# Side-chain swaps in a minibinder for a UBC core domain

The target is a UBC core domain-containing protein from Percomorphaceae.

Target sequence: AAENDKRVLQELKMLHCNPHPFFRVFPSESDLKFWRILMQGPPDTPYKRGVFELYSQFGPDYPAKPPVVRFVTRVYHCNVNSVGRICHNIFDRNYNAHITMREILEAVYGLLIIPEPDDPLDSILAEEFLTSRETYEREAERHTEETAGKSLDDIEKVNE

Starting minibinder: MTREEYEREFGEFEDRYSDKFSEASEEDQRLFLVLVKLFPRIVEKDPDLFDFYIEFLEEFAEVIAERAARR

The predicted pose of the binder on its target:
């Protein structure tokens, strides 16, 4: 209730007053507990030309339980499934109530830099990553060109 | 806080920061407006958050003014 809303506001304050260079967070105009997130693909990765949309949904048990964070933009990645679910231990084994949204989003950003094929959601892509890295990266780049936005400024204007 | 007190304080807040707001990037302006729109919904549900949210808006206004001055 009030503690849940206060924590979400504290997280929003931290992110907007000290913004991250590669992602932006936009709360819903009607629901503080639903955030749009625009994330620039990291440089020197197959995702570098893409901007990816994610969402964060804060449940009633946040911060005791993590928010649900999912890709809206489809991404070619062994730790993300076809409905945008993300496999990372920050959402389960390593989660605790002190974990900030900045840390969560940095962990997701980090997966785009270094996939974790030993804990995949897509075992076929994980095997491809491990055995045919060049193929994985070429397909990820092609997929990014077809599915992701081109810049943070352009996507923000369209999605007003 | 009451709705009337909120409306009065919002007007005073807007007047104080109107020039700084107009000089901010389109991105910062849009985000600020979203935060202003959310404010009454949040405070009506939990009035204890009023002071916290006002401080957040004031701090954000200062941050966007600083960014605008650097450009």
């Amino acid at each position: 209730a009030a503690e849940n809303d206060k924590r979400v506001l504290q997280e929003l304050k931290m992110l907007h007053c000290n913004p991250h260079p590669f992602f932006r967070v936009f709360p819903s105009e009607s629901d503080l507990k639903f955030w749009r997130i625009l994330m620039q693909g990291p440089p020197d990765t197959p995702y570098k030309r893409g901007v990816f949309e994610l969402y964060s949904q804060f449940g009633p048990d946040y911060p005791a339980k993590p928010p649900v964070v999912r890709f809206v933009t489809r991404v070619y990645h062994c730790n993300v499934n076809s409905v945008g679910r993300i496999c990372h231990n920050i959402f389960d084994r390593n989660y605790n109530a002190h974990i900030t949204m900045r840390e969560i989003l940095e962990a997701v950003y980090g997966l785009l830099i270094i996939p974790e094929p030993d804990d995949p959601l897509d075992s076929i892509l994980a095997e491809e990553f491990l055995t045919s890295r060049e193929t994985y990266e070429r397909e990820a780049e092609r997929h990014t060109e077809e599915t992701a936005g081109k810049s943070l400024d352009d996507i923000e204007k369209v999605n007003e | 806080m009451t709705r009337e007190e909120y409306e009065r304080e919002f007007g005073e807040f807007e007047d104080r920061y109107s020039d700084k707001f107009s000089e901010a990037s389109e991105e910062d302006q849009r985000l600020f407006l979203v935060l202003v729109k959310l404010f009454p919904r949040i405070v009506e549900k939990d009035p204890d958050l009023f002071d916290f949210y006002i401080e957040f808006l004031e701090e954000f206004a200062e941050v966007i003014a600083e960014r605008a001055a650097r450009r």

All the structures here are computed, and every verdict on binding comes from a prediction about the interface rather than a measurement.

## Helix 3 against the target's N-terminal helix

Phe56Trp, in the binder's helix 3, leaves predicted affinity about where it was. Phe56 lies against the target's Leu12 and Lys13. The tryptophan keeps those contacts, reaches the target's Leu9 and makes a hydrogen bond to its backbone. The site evidently has room for a larger ring, but the additions bring no clear gain, and the starting design remains the parent sequence.

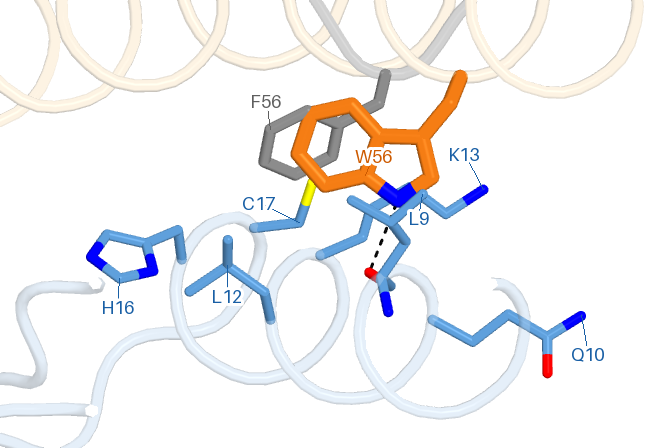
Phe56Trp with the old side chain in gray, the new one in orange and the target's residues, including Leu9, Leu12 and Lys13, in blue. Throughout, dashed lines are the polar contacts of just the one model drawn; some don't hold up in repeat predictions, and the text doesn't count them.

The Phe52Met/Phe56Glu mutant is predicted to bind worse. In the parent sequence these two rings cover a stretch of the target's helix, Phe52 on Leu9 and Gln10, and Phe56 on Leu12 and Lys13. The mutant cannot be placed reliably, so its contacts are unknown. Removing both rings and bringing a carboxylate near a leucine probably spoils the hydrophobic face, though neither swap can be blamed alone.

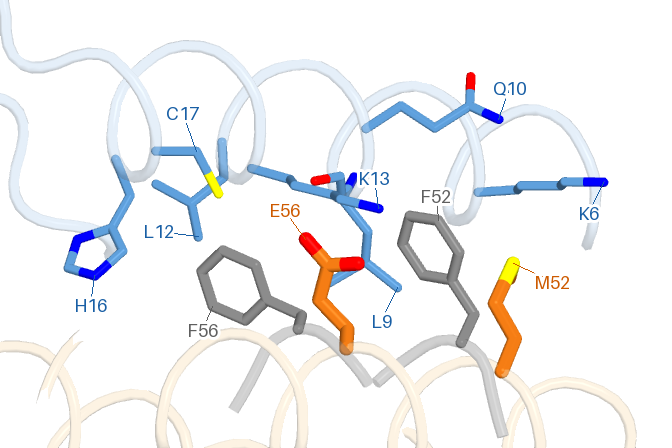
Phe52Met/Phe56Glu with the target's helix from Lys6 to Cys17.

## Helix 2 and the target's Asp5

With Leu31Phe/Lys45Ala, both in helix 2, predicted affinity hardly moves. Leu31 touches only the target's His16, whereas the phenylalanine also reaches Leu12 and Pro27. At the other end of the helix, alanine gives up the salt bridge from Lys45 to the target's Asp5, while also removing a positive charge from beside the target's Lys33. The binder's Phe56 slips off Leu12. A gain and a loss may be cancelling, but this mutant cannot separate them, and neither swap is kept.

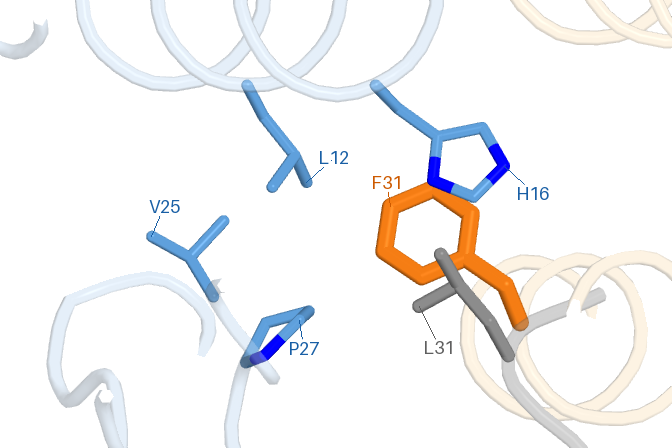
Leu31Phe with the target's Leu12, His16, Val25 and Pro27.

Predicted affinity rises with Lys45Arg/Phe60Leu. Arginine preserves the salt bridge to the target's Asp5, still close to Lys33, and leucine takes over the contact that Phe60 in helix 3 made with the target's His16. The visible changes lie elsewhere. The binder's Leu35 now meets Leu12, Leu49 meets Ala2, and Phe56 trades Leu12 for Leu9, while Leu38 leaves Pro27. The helices may be seating a little differently, but the credit belongs to the pair, and both swaps enter the parent sequence.

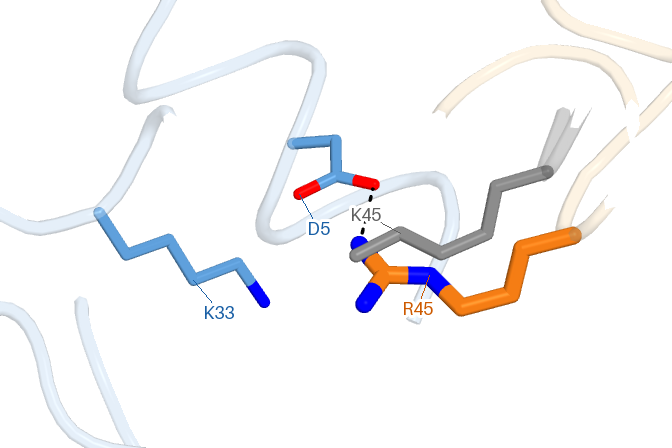
Lys45Arg with the target's Asp5 and Lys33.

Leu38Trp makes predicted affinity fall. From the middle of helix 2, Leu38 rests on the target's loop from Glu29 to Leu32. Tryptophan holds on to most of that loop and hydrogen-bonds to the backbone of Glu29, but its neighbours suffer: the binder's Lys37 loses its salt bridge to Glu29, Arg41 leaves Ser30, and Ile42 leaves Leu32. The bulky ring seems to prop the helix away from the loop, costing more than the hydrogen bond returns.

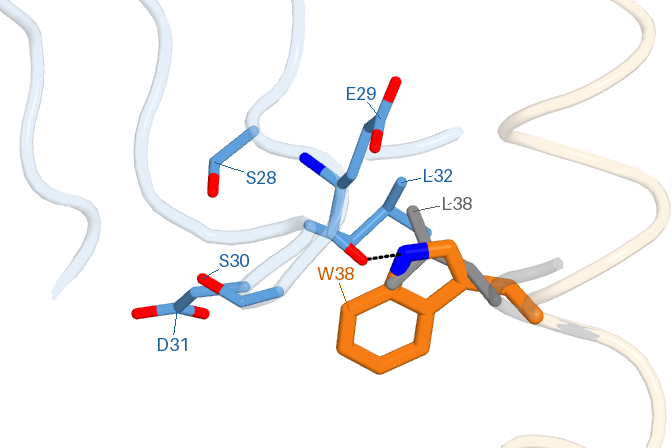
Leu38Trp with the target's loop from Ser28 to Leu32.

## Along the helical face and out to the C terminus

The Phe56Trp/Glu59Leu mutant is predicted to bind far worse. In the parent sequence Phe56 sits on the target's Leu9 and Lys13, and Glu59, a turn further along helix 3, forms a salt bridge with that same lysine. No dependable pose emerges for the mutant. Since Phe56Trp alone was tolerated, the loss of the acid is the natural suspect, although that earlier test used a different background.

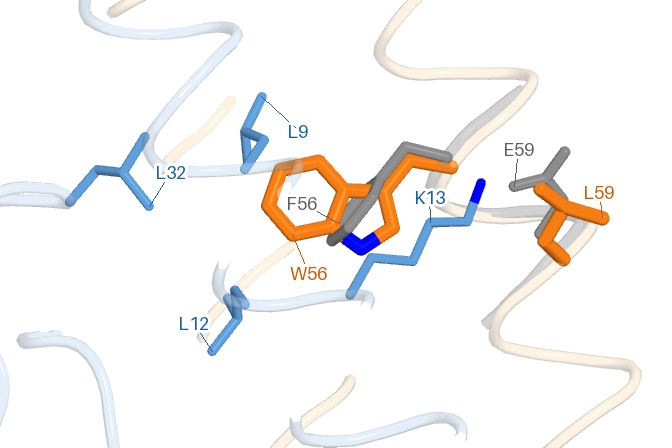
Phe56Trp/Glu59Leu laid onto the earlier design's pose, with the target's Leu9, Leu12, Lys13 and Leu32.

For Tyr53His, also in helix 3, predicted affinity falls. Tyr53 leans on the target's Leu9, which the smaller, more polar histidine only grazes. Contacts shuffle around it, with the binder's Ile42 picking up Leu9 and Phe56 regaining Leu12, but these do not make up the difference. A large ring appears to be the better cover for this leucine.

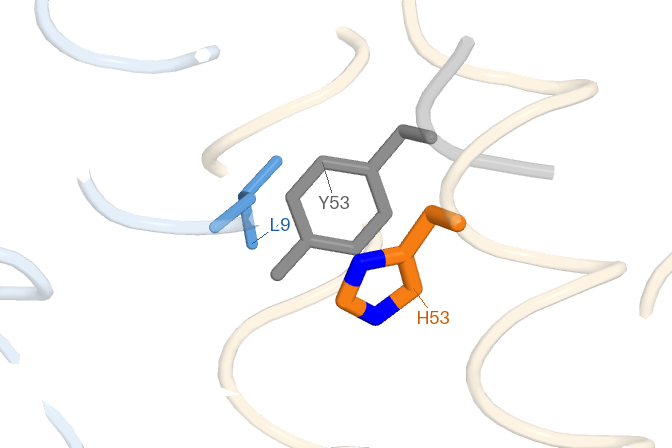
Tyr53His with the target's Leu9.

Arg45Leu is predicted to bind worse. Leucine cannot replace the arginine's salt bridge and makes only glancing contact with the target's Asp5. The contacts that the binder's Leu35 and Leu49 had gained with Leu12 and Ala2 disappear as well. Removing the like charge beside the target's Lys33 does not compensate, which suggests that pairing with Asp5 matters more than avoiding that repulsion.

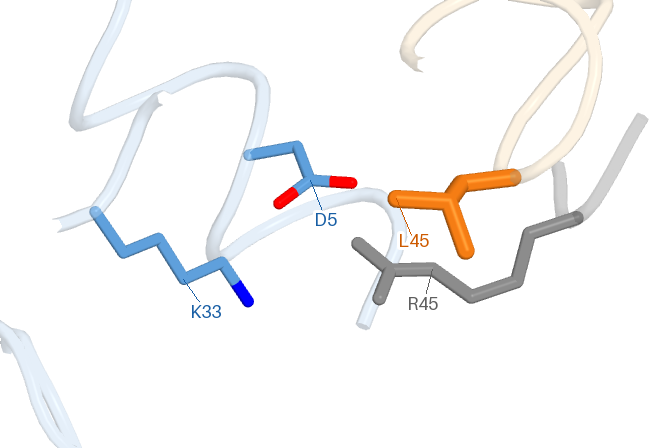
Arg45Leu with the target's Asp5 and Lys33.

Arg71Lys, at the binder's C terminus, makes no appreciable difference to predicted affinity. Neither side chain holds a lasting contact with the target, and the charge is conserved, so there is little for the swap to alter. The parent sequence keeps its arginine.

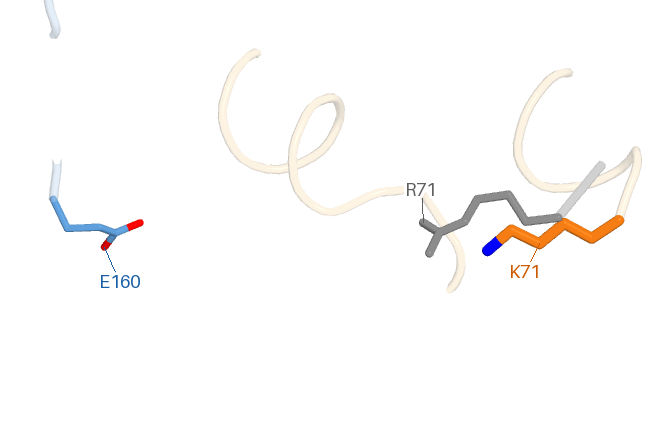
Arg71Lys with the target's Glu160.

## Around the target's Leu9, Leu12 and His16

Leu31Phe, this time on its own, is predicted to bind better. In the current parent sequence Leu31 touches the target's His16 and Pro27. Phenylalanine keeps His16 and exchanges Pro27 for Leu12, which the binder's Leu35 vacates. A broad, flat ring plausibly bridges the leucine and the histidine better than a branched chain can. The result also fits the idea that Lys45Ala masked a benefit earlier. Phe31 is carried forward.

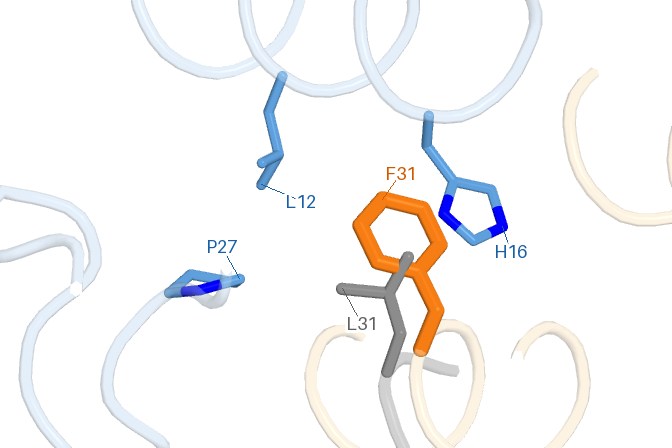
Leu31Phe with the target's Leu12, His16 and Pro27.

Predicted affinity falls steeply with Phe31His/Asp46Leu. The binder shifts on the target, and His31 lies against Arg24 and Phe26 instead of Leu12 and His16. The hydrogen bond from the binder's Asp28 to His16 goes too. In the loop between helices 2 and 3, Leu46 rests on the target's Asp5, where Asp46 had put one negative charge near another. Any relief from that is outweighed, perhaps because histidine is too polar to hold the Leu12 site, but the two swaps are not separated here.

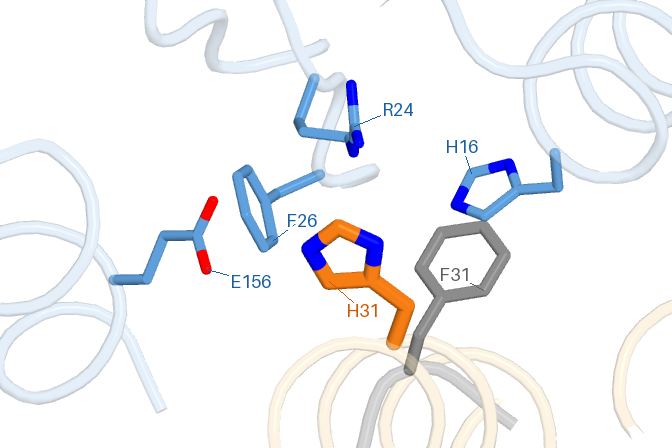
Phe31His with the old binder laid onto the new pose, showing the target's His16, Arg24, Phe26 and Glu156.

Tyr53His, now in a background containing Phe31, is predicted to bind far worse. Here the histidine does stay against the target's Leu9, as the tyrosine did, and little else changes, so the contacts do not explain the size of the drop. Across both backgrounds, tyrosine is preferred whether or not histidine reaches the leucine. Its larger surface, or some role in the binder's own packing, could be the reason.

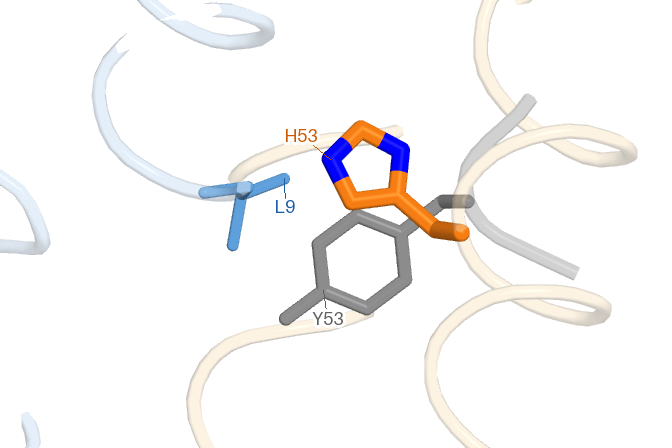
Tyr53His with the target's Leu9.

The Phe31His/Leu38Arg mutant also shows a large fall in predicted affinity, and its position on the target is too uncertain to read. The parent sequence uses Phe31 to cover the target's Leu12 and His16, and Leu38 to cover the loop from Glu29 to Leu32. Making both polar probably removes the main hydrophobic footholds of helix 2. Arginine might look suited to a loop containing Glu29 and Asp31, but its own effect cannot be judged from this pair.

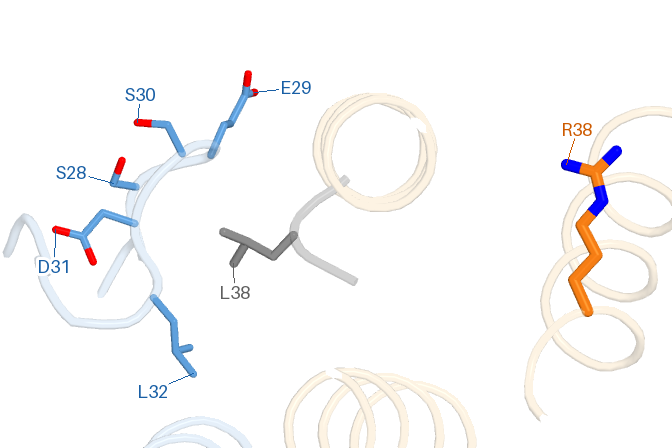
Leu38Arg laid onto the earlier design's pose, with the target's loop from Ser28 to Leu32.

## The target's Lys6, His16 and Glu29 loop

With Phe52Trp, predicted affinity rises. The tryptophan in helix 3 has the same partners as the phenylalanine, the target's Lys6 and Leu9. Elsewhere the binder's Glu27 is no longer close to the like charge of the target's Glu156, while Arg30 and Val63 lose contacts with Glu160 and Cys17. The larger ring may cover more of the leucine and of the lysine's aliphatic stem, although the contacts alone do not establish that. Trp52 joins the parent sequence.

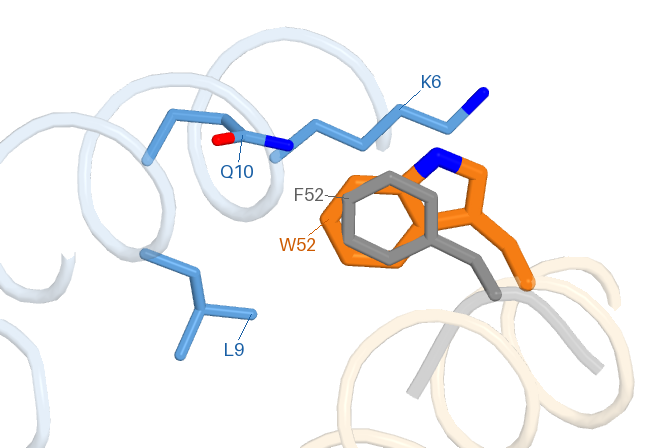
Phe52Trp with the target's Lys6, Leu9 and Gln10.

Asp28Arg is predicted to bind much worse. Near the start of helix 2, Asp28 makes a hydrogen bond with the target's His16. Arginine merely lies against that ring, and further away the binder's Leu49 loses touch with Asp5. New contacts from Phe31 to Pro27 and from Val63 to Cys17 do not rescue it. The histidine seems to favor a short hydrogen-bond acceptor here over a long, positively charged donor.

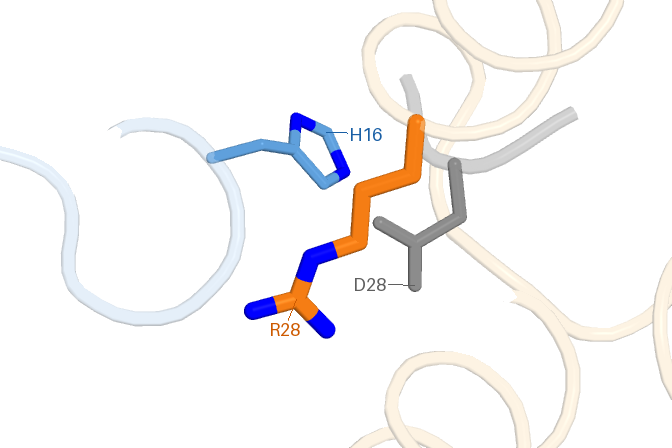
Asp28Arg with the target's His16.

Val34Thr leaves predicted affinity essentially unchanged. Both side chains sit against the target's Glu29 from helix 2, and the surrounding contacts stay put. Threonine has nearly the shape of valine, and its hydroxyl is presumably easy to accommodate beside a polar loop. Valine stays in the parent sequence.

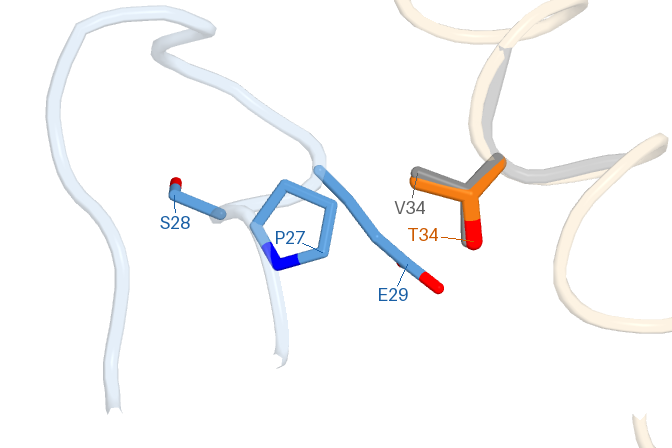
Val34Thr with the target's Pro27, Ser28 and Glu29.

Predicted affinity falls with Leu38Tyr/Arg67Lys. Tyrosine hydrogen-bonds to the backbone of the target's Ser28 and Glu29 but gives up the leucine's contacts with Ser30 and Asp31. The binder's Arg41 moves from Ser30 to a hydrogen bond with the Glu29 backbone, while Val34 and Lys37 both lose hold of that glutamate. Late in helix 3, lysine fails to keep the hydrogen bond from Arg67 to the backbone of the target's Cys17. Either swap could be responsible, though the disturbance at the loop resembles that caused by Leu38Trp.

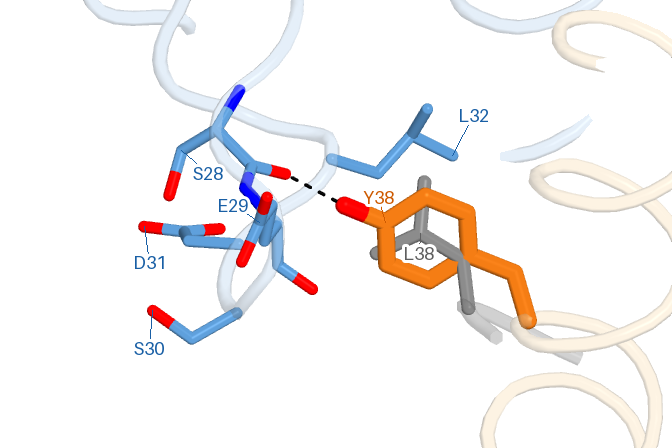
Leu38Tyr with the target's loop from Ser28 to Leu32.

## The complex as a whole

The best design carries Leu31Phe/Lys45Arg/Phe52Trp/Phe60Leu. It is predicted to bind far better than the starting minibinder, and its interface is modelled with confidence.

Final minibinder: MTREEYEREFGEFEDRYSDKFSEASEEDQRFFLVLVKLFPRIVERDPDLFDWYIEFLEELAEVIAERAARR

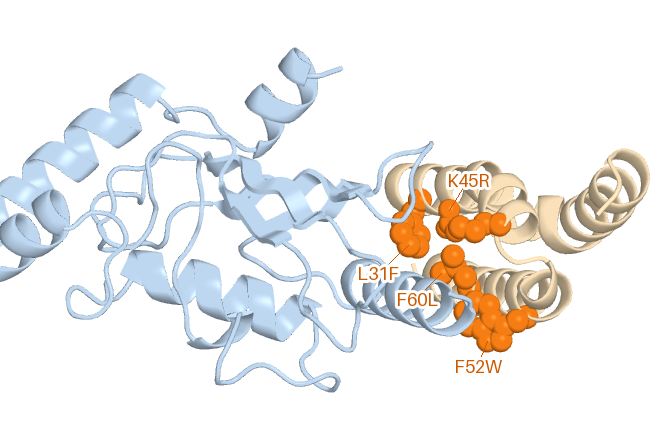
The whole final complex, with the target in pale blue, the binder in pale orange and the side chains that differ from the start as orange spheres.

The predictions favor a binder that covers the nonpolar stripe of the target's N-terminal helix with large rings. On the binder, that means Trp52 over Lys6 and Leu9, Tyr53 on Leu9, Phe56 across Leu9, Gln10 and Lys13, and Phe31 between Leu12 and His16. Position 56 tolerated tryptophan in the starting design without benefit. Leu60 arrived together with Arg45 and has no steady target contact in the final model, so its own value is unresolved.

Around those rings, the predictions favor matched polar partners: a basic residue at binder position 45 for the target's Asp5, and aspartate at 28 for His16. Glu59 pairing with the target's Lys13 and Arg67 reaching the Cys17 backbone also look worth keeping, though each was changed only alongside another swap. Against the target's Glu29 to Leu32 loop, leucine at position 38 fares best of the residues tried, leaving room for the binder's Lys37, Arg41 and Ile42 to make their own contacts. Positions 34 and 71 accept conservative swaps.

The changes to avoid are histidine at 53, arginine at 28, leucine at 45 and a bulky ring at 38, even one that adds backbone hydrogen bonds. Every mutant that put a polar residue at 31 or 56 was also predicted to bind worse, although each carried a second swap.